# Minibinder variants against Vibrio RstB1

The target is RstB1 from Vibrio.

Target sequence: MSVITPEELKKAAGLPEHANFHGWLIHSPENDDFLLKYKEKGIVISKTWCGLPDQAIRFNRFVRALKVIELLELHNQAIIVAAFDLGRQIIVLAPNDFRERMSLPSSNPFRAHAILN

Starting binder sequence: HSKLLLYNFIYLTNGDTVLIEQYENGNLVFTIRSKKGVDPLILDTKKGHPSERQLEDVRKFLQRFVSPENAELLMEVVYDFVEEIKKQ

Computed backbone of the complex, before any changes:
């Protein structure tokens, strides 16, 4: 099974040509947060979350983000989203909404996150 | 009510949890959930970083719930969290 590429996703979402792929992020839709850092050592399992996508861990490949979800057992809590940097904001897109867009019920798959001082 | 900026959810293998929360007003809140109940520690960092005295207060707080060895593992997470605050 192939994963939609960032360029395909960019075109499907109608993003401007100057939008740059920022990376794959791990997103918690329930909390609208992004995974920033994780650590496992001894008895400690730690996950740091942030509300700003520009501070989150960036993965250059989808499979690496997927391995982290598997490692941290986040399958029911988090999804992998593509982030695009438009200069004054970062837009995140969920790939599943575009791979199956003709057969899925309409929902807002886009979130715009402003980068503030 | 202040906006939550950053948080760390820590799961201990015995089922206890530690939650670290940074609020926009400068509060840094540590919450331990254990068999003893839910216990908070709140630091007023005055919109900055915790002082060394405040970090020692965190260490002593953690030592009330876990061994000194495990408290040091948790303090590594605390120091990392403070470094993330500094990057803001």

All structures and binding effects described here are computed predictions, not measurements.

## Design 1: L6T

Is the L6T variant a weaker or stronger partner for the target than the starting binder?

Result: Apparently neither, by prediction. On the binder's first strand, L6 rests against target T48 and C50, whereas the shorter threonine only grazes T48 and W49. Binder E84 gains packing against target K37, which may compensate. The starting binder remains the current lead.

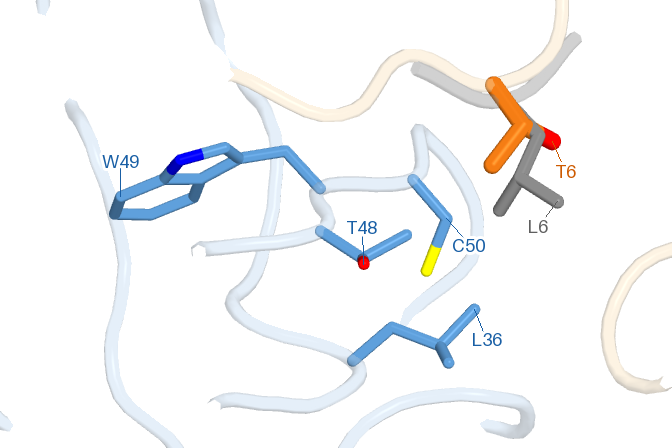
L6T beside target L36, T48, W49 and C50, with the old side chain gray, the new one orange and target residues blue. Each close-up shows one of several predicted models, with close polar atoms joined by dashes; a bond that most other predictions lack is treated as absent in the text.

## Design 2: V77W

Does V77W leave binding better or worse than in the current lead?

Result: Worse, as modelled. V77, on the binder's second helix, sits against target S46. Tryptophan yields no reliable bound structure, perhaps because its ring is too bulky here. V77 stays.

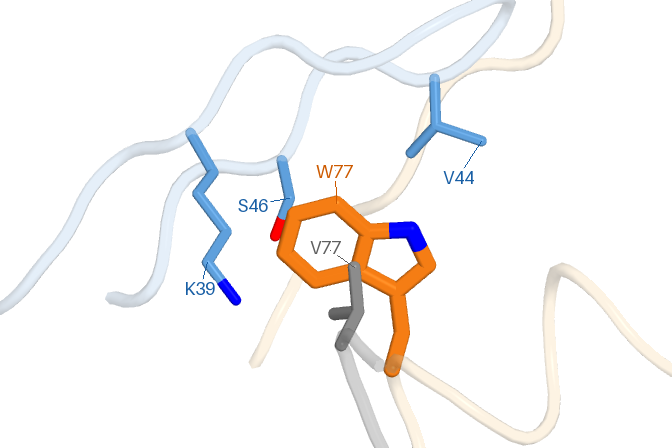
V77W with target K39, V44 and S46.

## Design 3: Y7K

How is binding affected by Y7K?

Result: Hardly at all, the prediction suggests. On the first strand, binder Y7 hydrogen-bonds to target D33 and lies against D33 and W49. Lysine forms a salt bridge with D33 and keeps both the packing and the backbone hydrogen bond with W49, seemingly an even trade. The replacement is not kept.

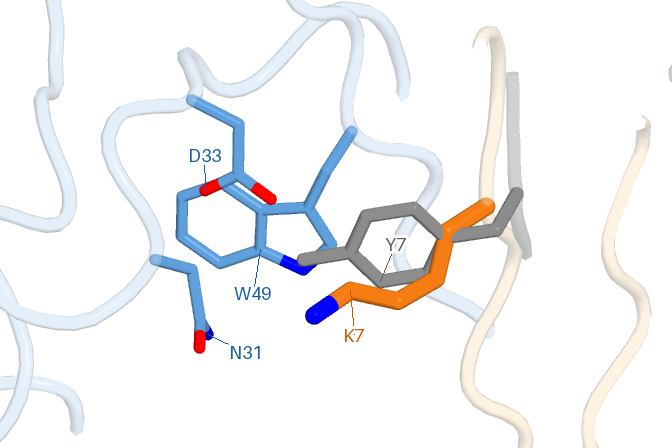
Y7K with target N31, D33 and W49.

## Design 4: E76M

Does the E76M variant lose or gain affinity relative to the current lead?

Result: It loses predicted affinity. E76, on the binder's second helix, forms salt bridges with target K39 and K41. The variant cannot be placed with confidence, plausibly because uncharged methionine cannot pair with these lysines. E76 stays.

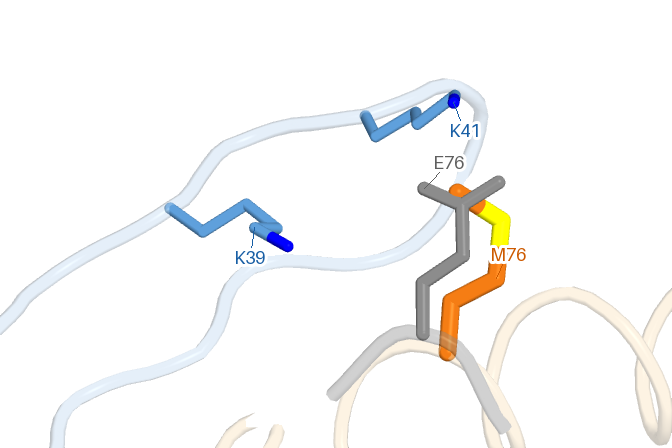
E76M with target K39 and K41.

## Design 5: L73W

Is it true that L73W would leave binding unaffected?

Result: No, binding is expected to drop. Binder L73, also on the second helix, leans against target K41. With tryptophan the bound arrangement is uncertain, so crowding by the larger ring is only a possible explanation. L73 stays.

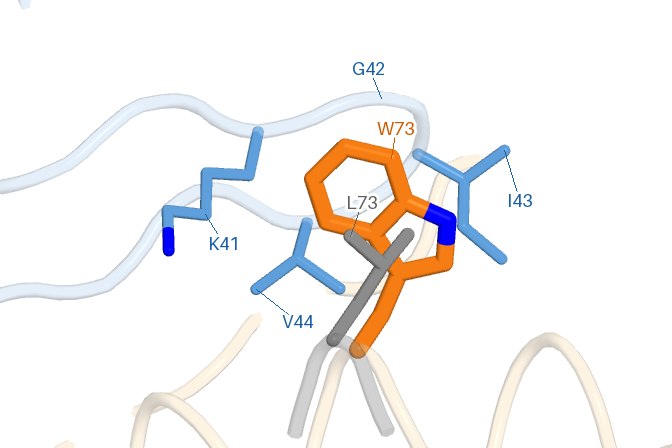
L73W with target K41, G42, I43 and V44.

## Design 6: Y11N

Is the Y11N variant a weaker or stronger partner for the target?

Result: Much stronger, by prediction. Y11, on the binder's first strand, makes a backbone hydrogen bond with target I45 and also packs against it. Asparagine keeps only the backbone bond. Lost packing does not explain the gain, though a smaller polar side chain may let the strands pair more comfortably. This design becomes the current lead.

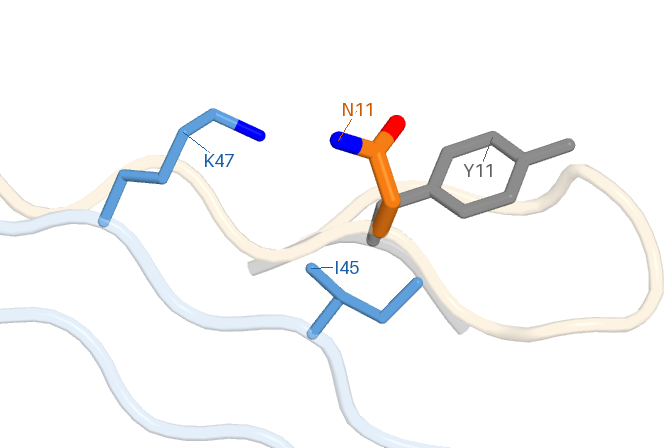
Y11N with target I45 and K47.

## Design 7: L12E

Does L12E leave the binder holding the target better or worse?

Result: Far worse, as modelled. On the first strand, binder L12 nestles against target I43 and V44. Glutamate gives no dependable complex, probably because a charge is costly to bury against these hydrophobic side chains. L12 stays.

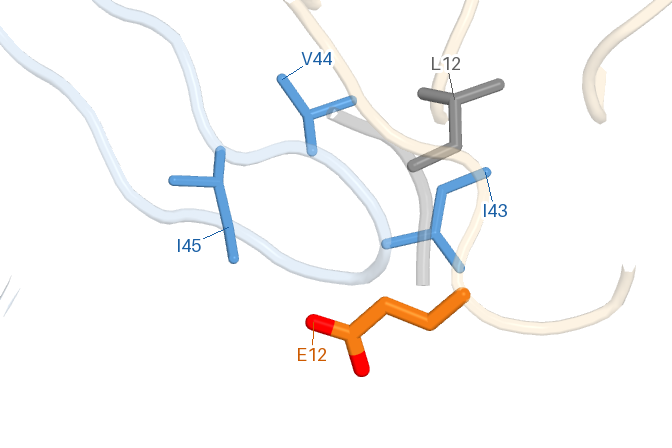
L12E, laid onto the earlier design's pose, with target I43, V44 and I45.

## Design 8: T13Q

How is binding affected by T13Q?

Result: Negatively, the prediction suggests. In the loop after the binder's first strand, either residue touches target I43 and shares a backbone hydrogen bond with it. However, neighboring binder L12 loses its packing against target I43 and V44, which may account for the decline. T13 stays.

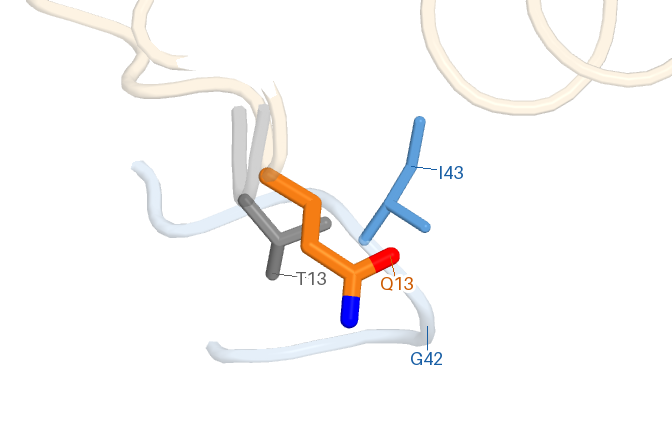
T13Q with target G42 and I43.

## Design 9: I10T

Could you tell me whether the I10T variant loses or gains affinity?

Result: It gains predicted affinity. On the first strand, binder I10 offers target S46 only a nonpolar surface. Threonine, similarly branched and suited to strands, keeps the contact and adds a hydrogen bond to the serine. This appears to outweigh the lost packing between binder L74 and target V44. I10T joins Y11N in the current lead.

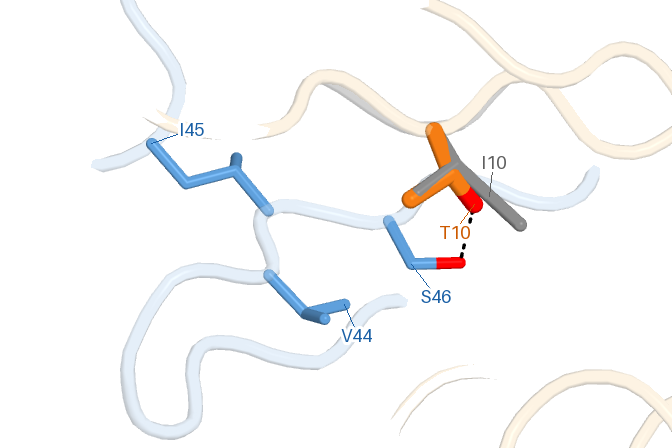
I10T with target V44, I45 and S46.

## Design 10: N8H

Is it true that N8H would leave binding unaffected?

Result: No, computed binding drops sharply. From the first strand, binder N8 hydrogen-bonds to target S46 and T48 and to the backbone of K47. Histidine leaves the complex uncertain; its larger ring probably cannot reproduce the amide's bonding geometry. N8 stays.

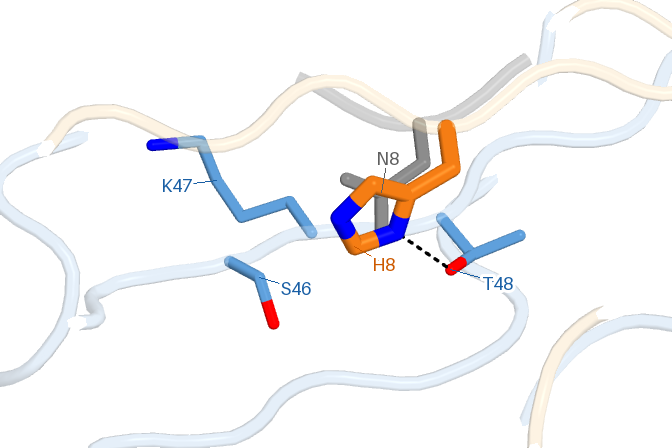
N8H with target S46, K47 and T48.

## Design 11: V77I

Is the V77I variant a weaker or stronger partner for the target?

Result: Neither, as far as the prediction shows. Isoleucine keeps the binder helix in touch with target S46 and also reaches K39 and V44. Unlike tryptophan, this modest enlargement seems to fit, but its added contacts bring no clear benefit. V77 stays.

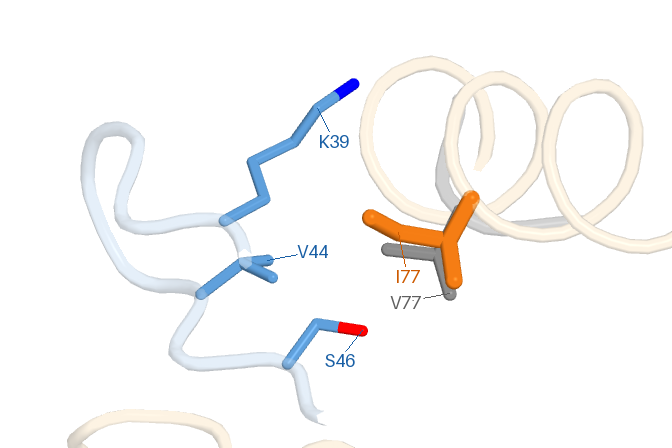
V77I with target K39, V44 and S46.

## Design 12: N70M

Does N70M leave binding better or worse than in the current lead?

Result: Far worse, as modelled. At this position on the binder's second helix, both asparagine and methionine touch target I43, but with methionine binder L12 loses its own contact with I43. The longer side chain may displace the leucine, although the contacts hardly explain so large a drop. N70 stays.

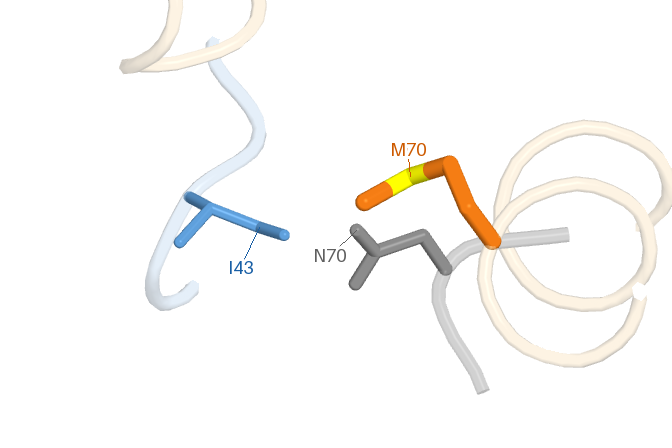
N70M with target I43.

## Design 13: Y7S

How is binding affected by Y7S?

Result: Positively, by prediction. In the current lead, Y7 hydrogen-bonds to target N31 and D33 and lies against D33 and W49. Serine retains only the backbone hydrogen bond with W49. Elsewhere, binder F9 gains packing against target K47, while binder V77 loses touch with target S46. The contacts offer no clear reason, but a small residue may let the strand settle better. Y7S joins I10T and Y11N in the current lead.

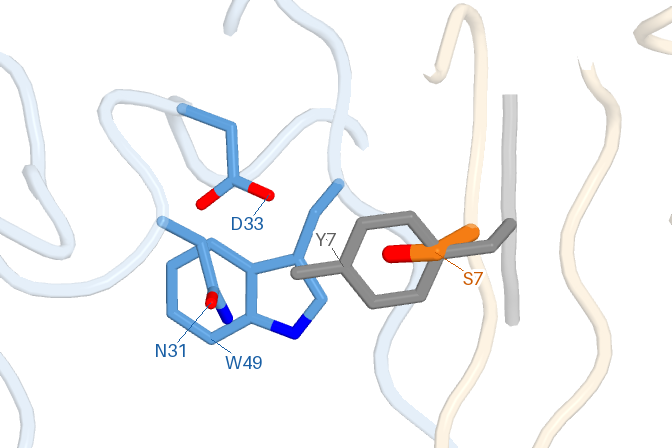
Y7S with target N31, D33 and W49.

## Design 14: N11E

Does the N11E variant lose or gain affinity relative to the current lead?

Result: Neither gain nor loss is predicted. Glutamate keeps the backbone hydrogen bond with target I45, though binder F9 loses its packing against target K47. Both polar residues appear to bind through the backbone alone, which could be why they perform alike. N11 stays.

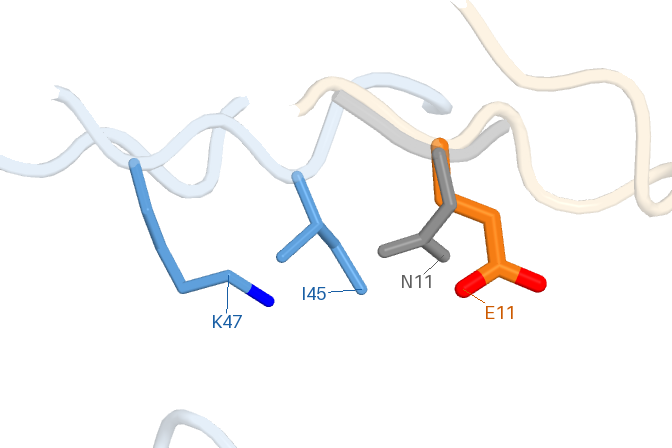
N11E with target I45 and K47.

## Design 15: N8A

Is it true that N8A would leave binding unaffected?

Result: No, binding is expected to fall steeply. Alanine touches target T48 but gives up the asparagine's hydrogen bonds to S46, T48 and the K47 backbone. Binder F9 also loses its packing against target K47. New contacts from binder N70, V77 and D80 to target I43, S46 and K37, respectively, do not make up the loss. Together with N8H, this suggests that the amide's hydrogen bonds are what matter. N8 stays.

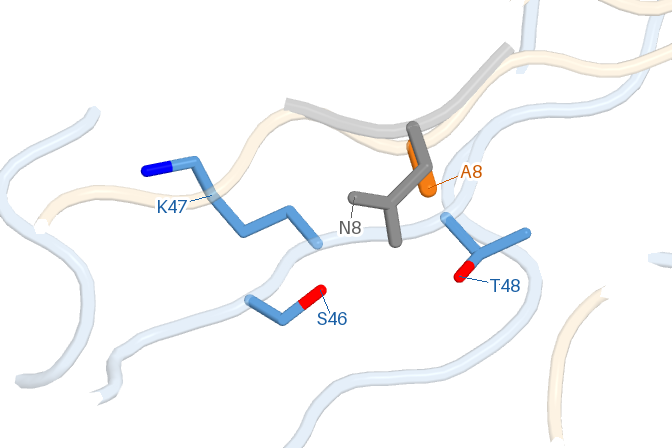
N8A with target S46, K47 and T48.

## Design 16: F9Y

Is the F9Y variant a weaker or stronger partner for the target?

Result: Apparently neither, as computed. On the binder's first strand, tyrosine keeps the backbone hydrogen bond with target K47 but loses phenylalanine's packing against it, so that packing probably contributes little. F9 stays.

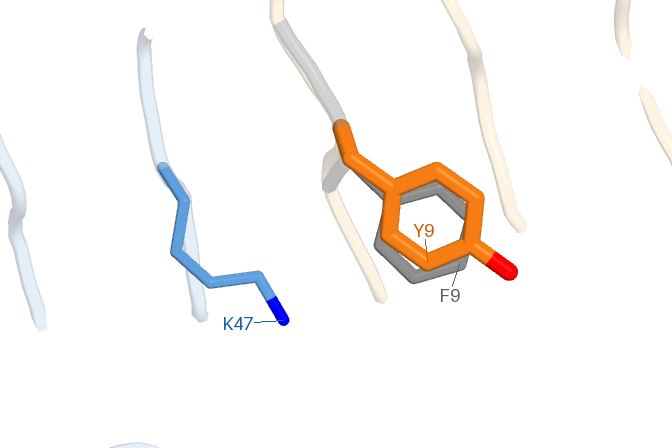
F9Y with target K47.

## What does this target want from a binder?

The best design overall carries Y7S, I10T and Y11N. It is predicted to bind far better than the starting binder, with a confidently modelled interface.

Final sequence: HSKLLLSNFTNLTNGDTVLIEQYENGNLVFTIRSKKGVDPLILDTKKGHPSERQLEDVRKFLQRFVSPENAELLMEVVYDFVEEIKKQ

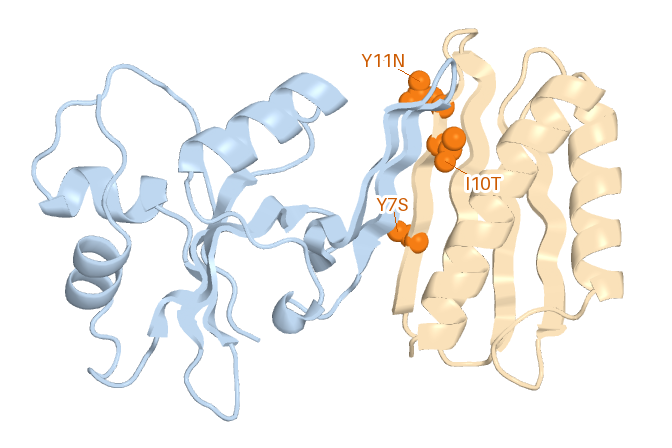
The whole final complex, with the target pale blue, the binder pale orange and the side chains that differ from the start as orange spheres.

The predictions favor a binder strand paired with the target's strand, with backbone hydrogen bonds from binder positions 7, 9, 11 and 13 to target W49, K47, I45 and I43, respectively. Between them, side chains match what they face: binder N8 and T10 supply hydrogen bonds around target S46 and T48, while hydrophobic binder L12 covers target I43 and V44. In the binder, serine is preferred to tyrosine at 7, asparagine or glutamate to tyrosine at 11, and threonine to glutamine at 13. Positions 6, 9 and 77 tolerate the modest changes tried.

On the final design's second helix, L73 meets target I43 and V44, F81 meets target T48, and acidic D80 and E84 pair with target K39 and K37, although binder positions 80, 81 and 84 are untested. The predictions also favor binder N70 and E76 over methionine, even though neither contacts the target in the final model. They disfavor tryptophan at binder positions 73 and 77, glutamate at 12, and histidine or alanine in place of N8.